# Fitting a helical minibinder to a penicillinase repressor

The site on this penicillinase repressor from Planctomycetia posed a mixed chemical problem. Its helices presented leucine, isoleucine, valine and aromatic side chains among acids, bases and amides. A 63-residue minibinder had to cover the nonpolar surface while accommodating the polar groups around it. All structures and binding outcomes here were computed, not measured in a laboratory.

Target sequence: MPEIDIDVTDTELSVLEILWAHPEGIAVREIVLKLYGRHEHSLHGGVKSFLDRLLEKGLVAVDKSGFAHRFSAVLDRQEFVGLQLKKMAESHFGGSLAPMLLSLVDQVKLSEKQRASIEKIIKNIKD

Starting binder sequence: MKSSEVFKKQSKKRLRLILEVIIEILERKKEKLEKSAKSDSEEIKIKIEEIGLLIEVLKELAQ

Predicted starting complex, target first:
């Protein structure tokens, strides 16, 4: 079975964001337009290269049935981010979402009252 | 790598994406609690307020 590789560059992530906005599928020409604000043939090859890498990673599918090939994301936005969070939790937080959420909010200066309220809701979250 | 540094290494673009998805999930949970609150349960009201605080903190991070 092909494995899904969620390790993407920022440019590949930009392509995925365009695909998530077009669940019906979208052609390369329209991806170029949305990514760069214009269509130029010089940009087409780069976008095809990004799509080819995403296809190899199992993150993009292509529908070749029409005149123009249409590309779509295999995972929706929430599924992709969910896998990213799962990988981070397993690698750095013992597989637990609670300490991961706390680590995330530690990046903001919080009052002691705000921090206590956030810890309370995180500890009381049941899925 | 220290757990506290994991999110500091994420690009601004990736951190925003992660925060937006977490916020969306929390907003749906809050909305479900609001719709199920037919009674004047103080426990449910407090839970709604606490989720709202977490959402606002995460929105501040996403700016």
């Amino acid at each position: 079975m092909p494995e899904i590789d969620i390790d993407v560059t920022d440019t590949e992530l930009s392509v995925l964001e365009i695909l998530w906005a077009h669940p019906e599928g979208i052609a390369v020409r329209e991806i170029v337009l949305k990514l760069y604000g214009r269509h130029e043939h010089s940009l087409h090859g780069g976008v095809k290269s990004f799509l080819d890498r995403l296809l190899e990673k199992g993150l993009v599918a292509v529908d070749k049935s029409g005149f123009a090939h249409r590309f779509s994301a295999v995972l929706d936005r929430q599924e992709f981010v969910g896998l990213q969070l799962k990988k981070m939790a397993e690698s750095h937080f013992g597989g637990s979402l609670a300490p991961m959420l706390l680590s995330l909010v530690d990046q903001v200066k919080l009052s002691e009252k705000q921090r206590a309220s956030i810890e309370k809701i995180i500890k009381n979250i049941k899925d | 790598m220290k757990s506290s540094e994991v999110f500091k290494k994420q690009s601004k673009k990736r951190l925003r994406l992660i925060l937006e998805v977490i916020i969306e999930i929390l907003e749906r949970k809050k909305e479900k609690l609001e719709k199920s609150a037919k009674s004047d349960s103080e426990e449910i009201k407090i839970k709604i307020e606490e989720i709202g605080l977490l959402i606002e903190v995460l929105k501040e991070l996403a700016q």

In the starting model, the binder's first helix lay against target M88, F93 and L104. Its second ran past target L13, R77 and V81, and its third met target I118 and I121. Each round made substitutions in the baseline, the best design up to that point, and was compared with it.

## Round 1: S11D and K29E

S11D with K29E underperformed in silico and was dropped. Binder S11, in the loop before helix 2, had hydrogen-bonded to target D10, while binder K29 in helix 2 had only grazed target D127. The variant could not be placed reliably on the target. Both substitutions put an acid near an acid, so repulsion was plausible, as was loss of the serine's bond, but neither change was tested alone.

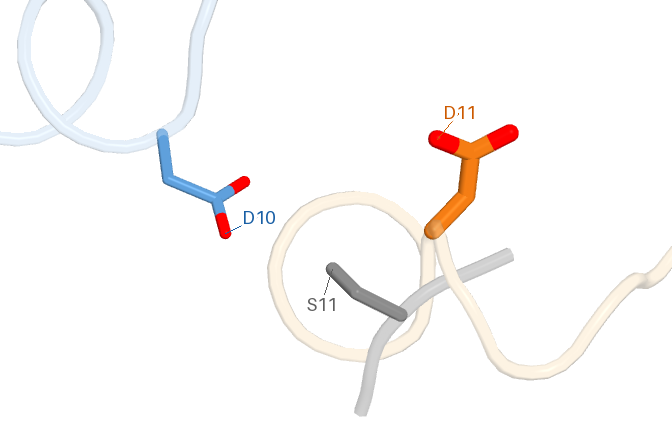
S11D beside target D10, with the old side chain in gray, the new one in orange and target residues in blue. Dashes in these pictures mark polar contacts in a single prediction; the text follows the consensus of the predictions, so the two can differ.

## Round 2: L15F

L15F in helix 2 left the prediction essentially unchanged and was not kept. The leucine had brushed target L104 and Q107, and the larger ring rested against L104. Elsewhere, binder S3 lost its hydrogen bond to the backbone of target H92, which may have offset the added packing.

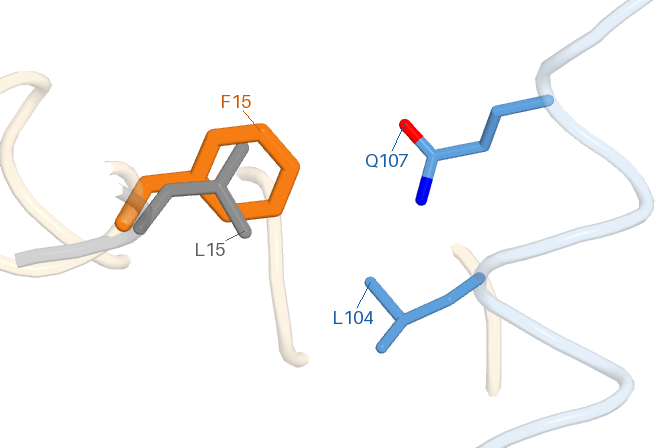
L15F with target L104 and Q107.

## Round 3: I22L, L53R and L54N

I22L, L53R and L54N together produced a large predicted loss and were discarded. Binder I22 in helix 2 had touched target L85. In helix 3, L53 had met target Q114 and I118, and L54 had covered target I118, I121 and I122. No dependable bound structure emerged. Placing a charge and an amide against an isoleucine-rich surface seemed a likelier cause than the conservative I22L, since polar groups shed water at a cost when buried.

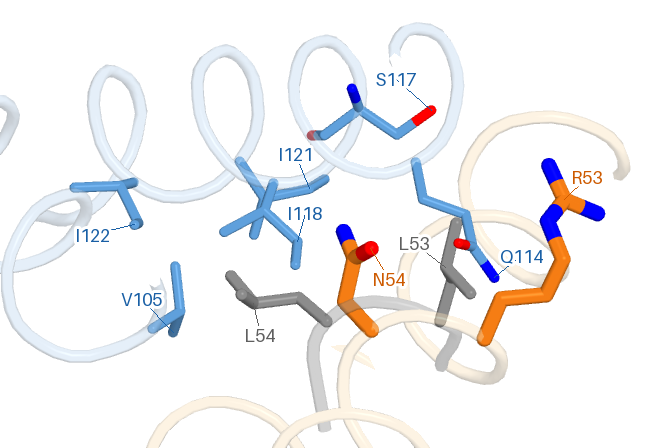
L53R and L54N near target Q114, I118, I121 and I122.

## Round 4: E50K

E50K in helix 3 came out about level in the prediction, so the baseline stood. The glutamate had formed a salt bridge with target K120 and lain against target I121. Lysine preserved the I121 contact but brought a like charge close to K120. That a charge reversal mattered so little suggested that the salt bridge contributed little.

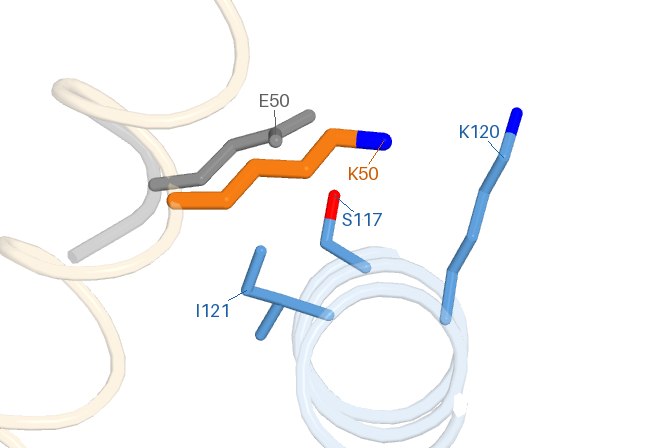
E50K with target S117, K120 and I121.

## Round 5: L17R and L54M

The calculation strongly disfavored L17R with L54M, and both were dropped. Binder L17 in helix 2 had nestled among target L13, W20, R77 and V81, while L54 had covered the target's isoleucine patch. The variant's placement was too uncertain to yield contacts. Arginine probably suited a largely nonpolar hollow beside another arginine poorly. Methionine remained hydrophobic but lacked leucine's branched shape, and its share of the loss was unknown.

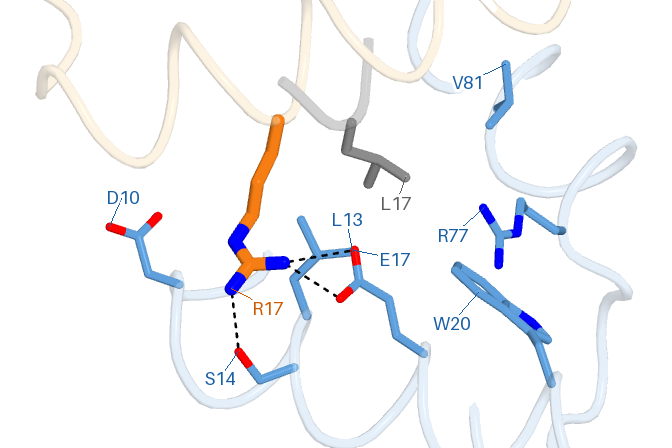
L17R among target L13, W20, R77 and V81.

## Round 6: S11A and I51T

S11A with I51T came out behind in the prediction and was not retained. Alanine removed the hydroxyl that had bonded to target D10, and threonine put a smaller, more polar group where binder I51 in helix 3 had met target I121. No reliable binding geometry was found. Both replacements of S11 had now accompanied losses, hinting that its hydroxyl mattered, although each had come with another substitution.

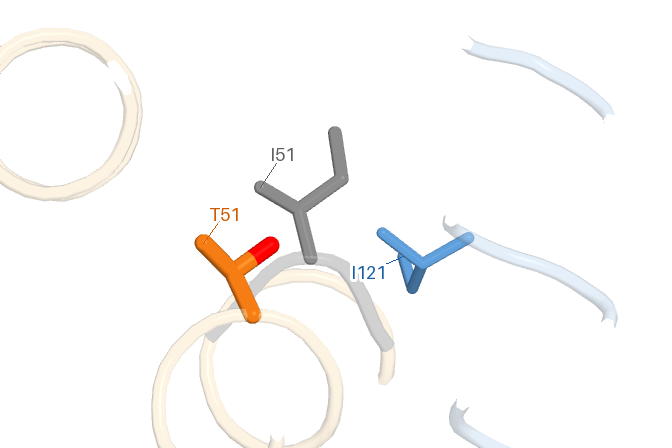
I51T beside target I121.

## Round 7: K29W

K29W outperformed the baseline in silico and replaced it. Where lysine had made glancing contact with target D127, tryptophan lay against target I121 and I125. Its broad indole ring probably helped by covering nonpolar surface that the lysine had left unused. The predicted gain came even though binder F7 lost contact with target F93 and binder R14 no longer packed against target V8.

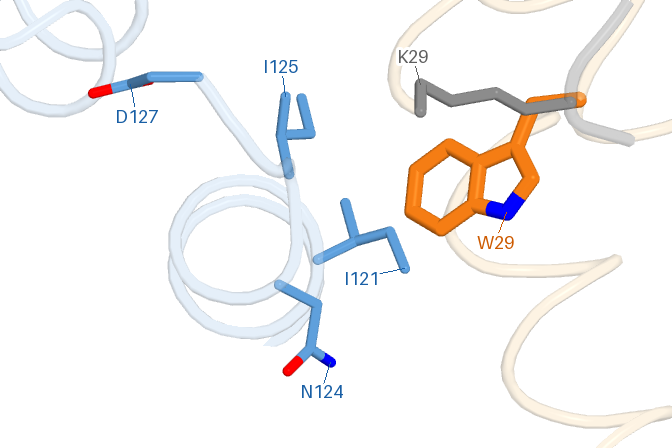
K29W with target I121, N124, I125 and D127.

## Round 8: R14N and K47M

R14N with K47M was computed to be favorable, and both were carried forward. Binder R14 in helix 2 had made a salt bridge with target D10 and a hydrogen bond to the backbone of target V8. Asparagine gave these up, stayed against target L13 and hydrogen-bonded to target Q84. In helix 3, M47 touched target I121 as the lysine had, but without a charge beside that nonpolar side chain. Elsewhere, binder V6 gained contact with target M88, and binder S3 lost a backbone hydrogen bond to target S103. Either substitution could have supplied the benefit.

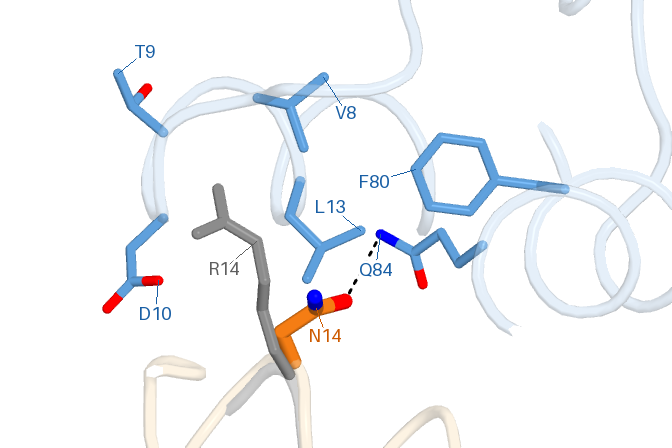
R14N with target V8, D10, L13 and Q84.

## Round 9: E20D and L61A

E20D with L61A brought a predicted loss, leaving the baseline in place. The shorter acid at binder position 20 in helix 2 kept the salt bridge with target R77. Near the end of helix 3, alanine only skimmed target L104 and V108, which leucine had covered. Binder I22 and E60 gained contacts with target L101 and V108, respectively, while W29 lost one with target N124. Reduced packing at position 61 was the more apparent explanation, though it was not isolated.

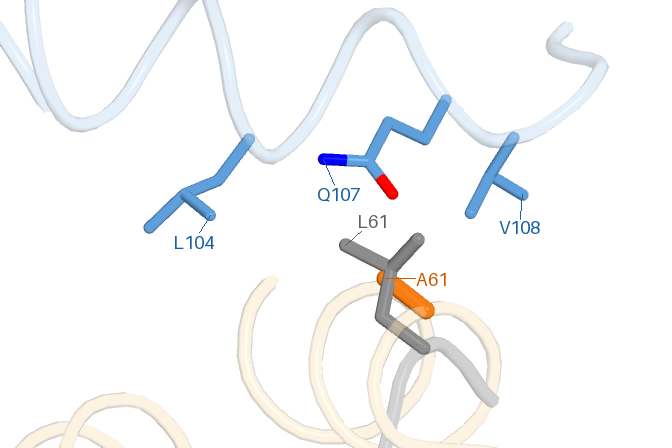
L61A with target L104, Q107 and V108.

## Round 10: K13Q, E24D and L54A

K13Q, E24D and L54A fell far behind in the prediction and were discarded. In helix 2, binder Q13 hydrogen-bonded to target S14 and the backbone of D10, but lacked the lysine's salt bridge with target E17. Binder D24 lost the glutamate's salt bridge with target R77, presumably for lack of reach. Binder A54 withdrew from target I121 and I122 and scarcely reached I118. Other contacts shifted too, with binder M47 leaving target I121. The loss could have reflected missing ion pairs, a gap at the isoleucine patch, or both.

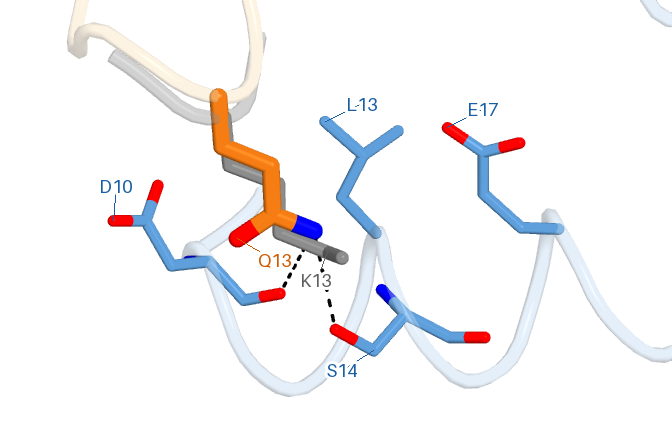
K13Q with target D10, L13, S14 and E17.

## Round 11: S3G and Q10M

S3G with Q10M yielded a predicted gain and became the baseline. In helix 1, serine had rested against target F93, whereas glycine only brushed it. In the following loop, binder M10 contacted target M88 as the glutamine had, and binder F7 regained target F93. A nonpolar thioether may have suited M88 better than an amide, and glycine may have left room for F7, but the two effects could not be separated.

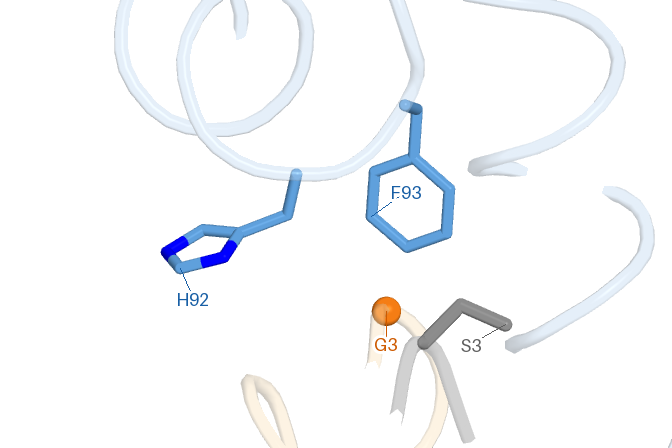
S3G with target H92 and F93.

## Round 12: N14D

N14D was computed to be strongly unfavorable and was not kept. Binder N14 had touched target L13 and hydrogen-bonded to Q84, but with aspartate no trustworthy complex was obtained. Since the two residues are nearly the same size, chemistry was the likely cause. Arginine and asparagine, both accommodated here, could donate hydrogen bonds. Aspartate could not, and it added negative charge near target D10.

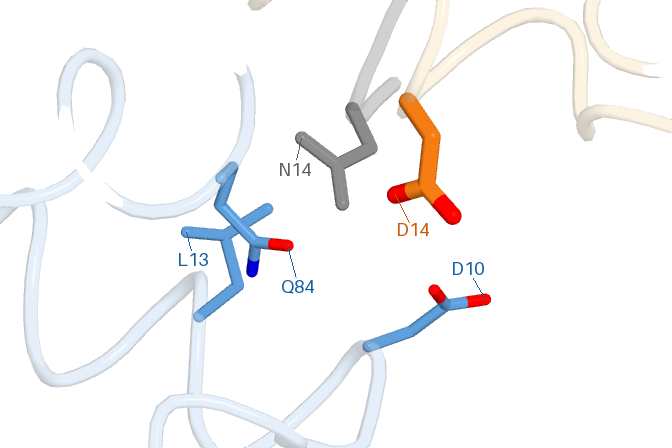
N14D with target D10, L13 and Q84.

## Round 13: I22L, I25N and E50Q

The calculation favored I22L, I25N and E50Q together, and all three were adopted. Binder L22 kept the contact with target L85 and also reached L101. One turn along helix 2, N25 hydrogen-bonded to target Q78, which isoleucine had only grazed. Binder Q50 stayed against target S117 and I121 without the K120 salt bridge, consistent with round 4. Binder F7 again lost target F93. Broader packing and a matched pair of amides were plausible contributors, though neither was isolated.

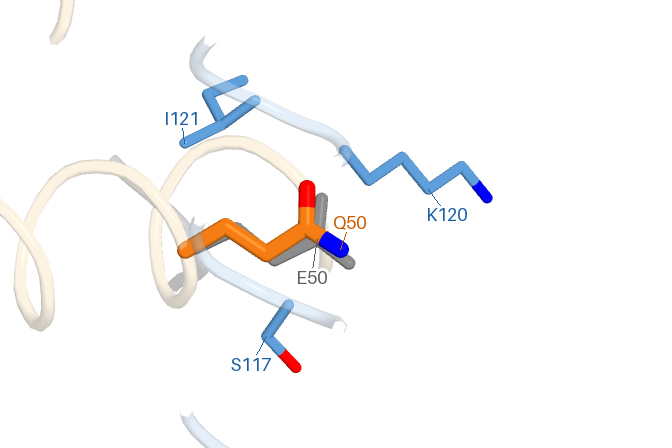
E50Q with target S117, K120 and I121.

## Round 14: F7V and L22Y

F7V with L22Y underperformed in silico and was set aside. Binder F7 in helix 1 had spanned target M88, M100 and L104, while valine reached only L104. Binder Y22 kept target L85 and L101 and added I125, but binder W29 lost I125 and binder L19 lost target L104. The small valine probably left a gap, and the bulky tyrosine may have displaced neighboring packing.

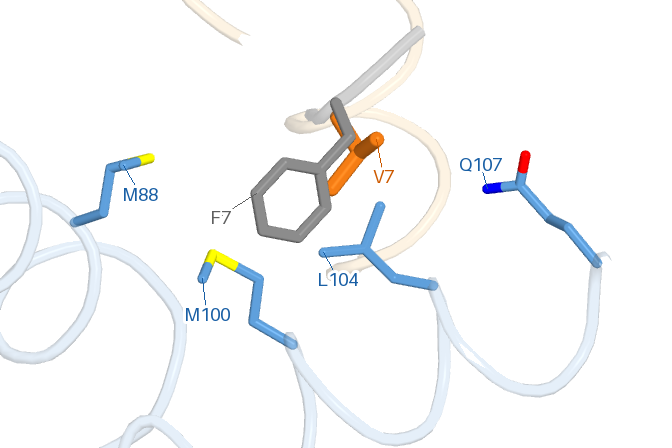
F7V with target M88, M100, L104 and Q107.

## Round 15: R28A and I44V

R28A with I44V made no appreciable predicted difference, and neither was kept. Binder R28 in helix 2 had by then only a marginal contact with target Q78, and alanine had no persistent one. Position 44 in helix 3 stayed clear of the target with either side chain, so there was probably little to lose.

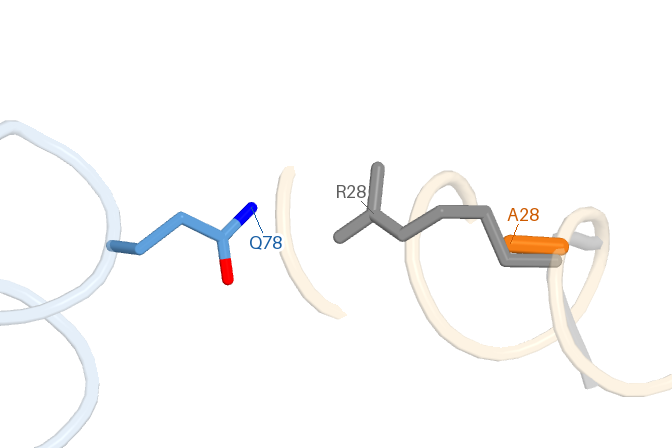
R28A near target Q78.

## Round 16: K8R, S39A and D40G

K8R, S39A and D40G were computed to be roughly neutral and were not adopted. In helix 1, binder R8 just reached target Q107, whereas lysine had held no lasting contact. Loop positions 39 and 40 engaged the target neither before nor after, which fitted the flat outcome.

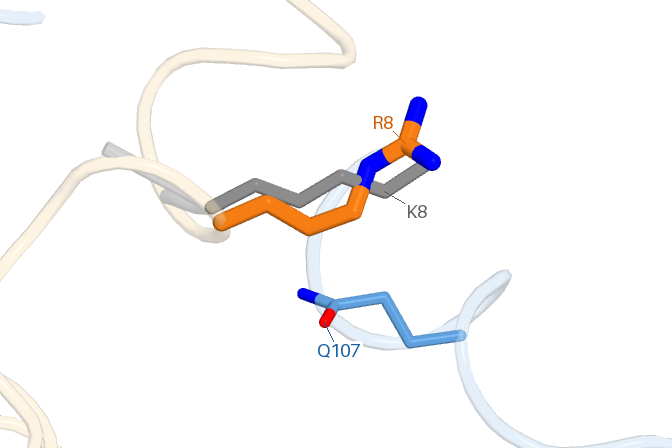
K8R near target Q107.

## The resulting design

The best design was the baseline set in round 13, carrying S3G, Q10M, R14N, I22L, I25N, K29W, K47M and E50Q. It far outperformed the starting binder in silico, and its interface was modelled with confidence.

Final binder sequence: MKGSEVFKKMSKKNLRLILEVLIENLERWKEKLEKSAKSDSEEIKIMIEQIGLLIEVLKELAQ

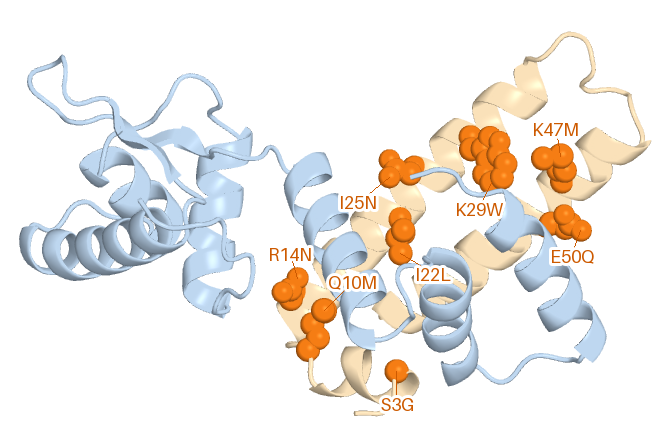
The final complex, with the target in pale blue, the binder in pale orange and side chains that differ from the start as orange spheres.

## What the predictions favored for this target

The predictions favored substantial nonpolar side chains along the interface. The clearest case was binder W29 against target I121 and I125, the only gain from a single substitution. Evidence from combined substitutions supported binder F7 at target M88, M100 and L104, L17 at target L13, W20 and V81, and L61 at target L104 and V108. It also supported binder I51, L53 and L54 over target I118 and I121, with every replacement of L54 accompanying a large predicted loss. Binder M10, L22 and M47 arrived in favorable combinations.

Among polar contacts, the favored design paired binder S11 with target D10, and the binder amides N14 and N25 with target Q84 and Q78. It retained salt bridges from binder K13 to target E17 and from binder E20 and E24 to target R77. The bridge from position 50 to target K120 appeared dispensable, and the changes tried at binder positions 8, 15, 28, 39, 40 and 44 mattered little.

The calculation argued most directly against an acid at binder position 14, near target D10. More tentatively, it disfavored removing the hydroxyl at position 11, shrinking the large hydrophobic residues, and placing charged or polar groups against the target's nonpolar patches.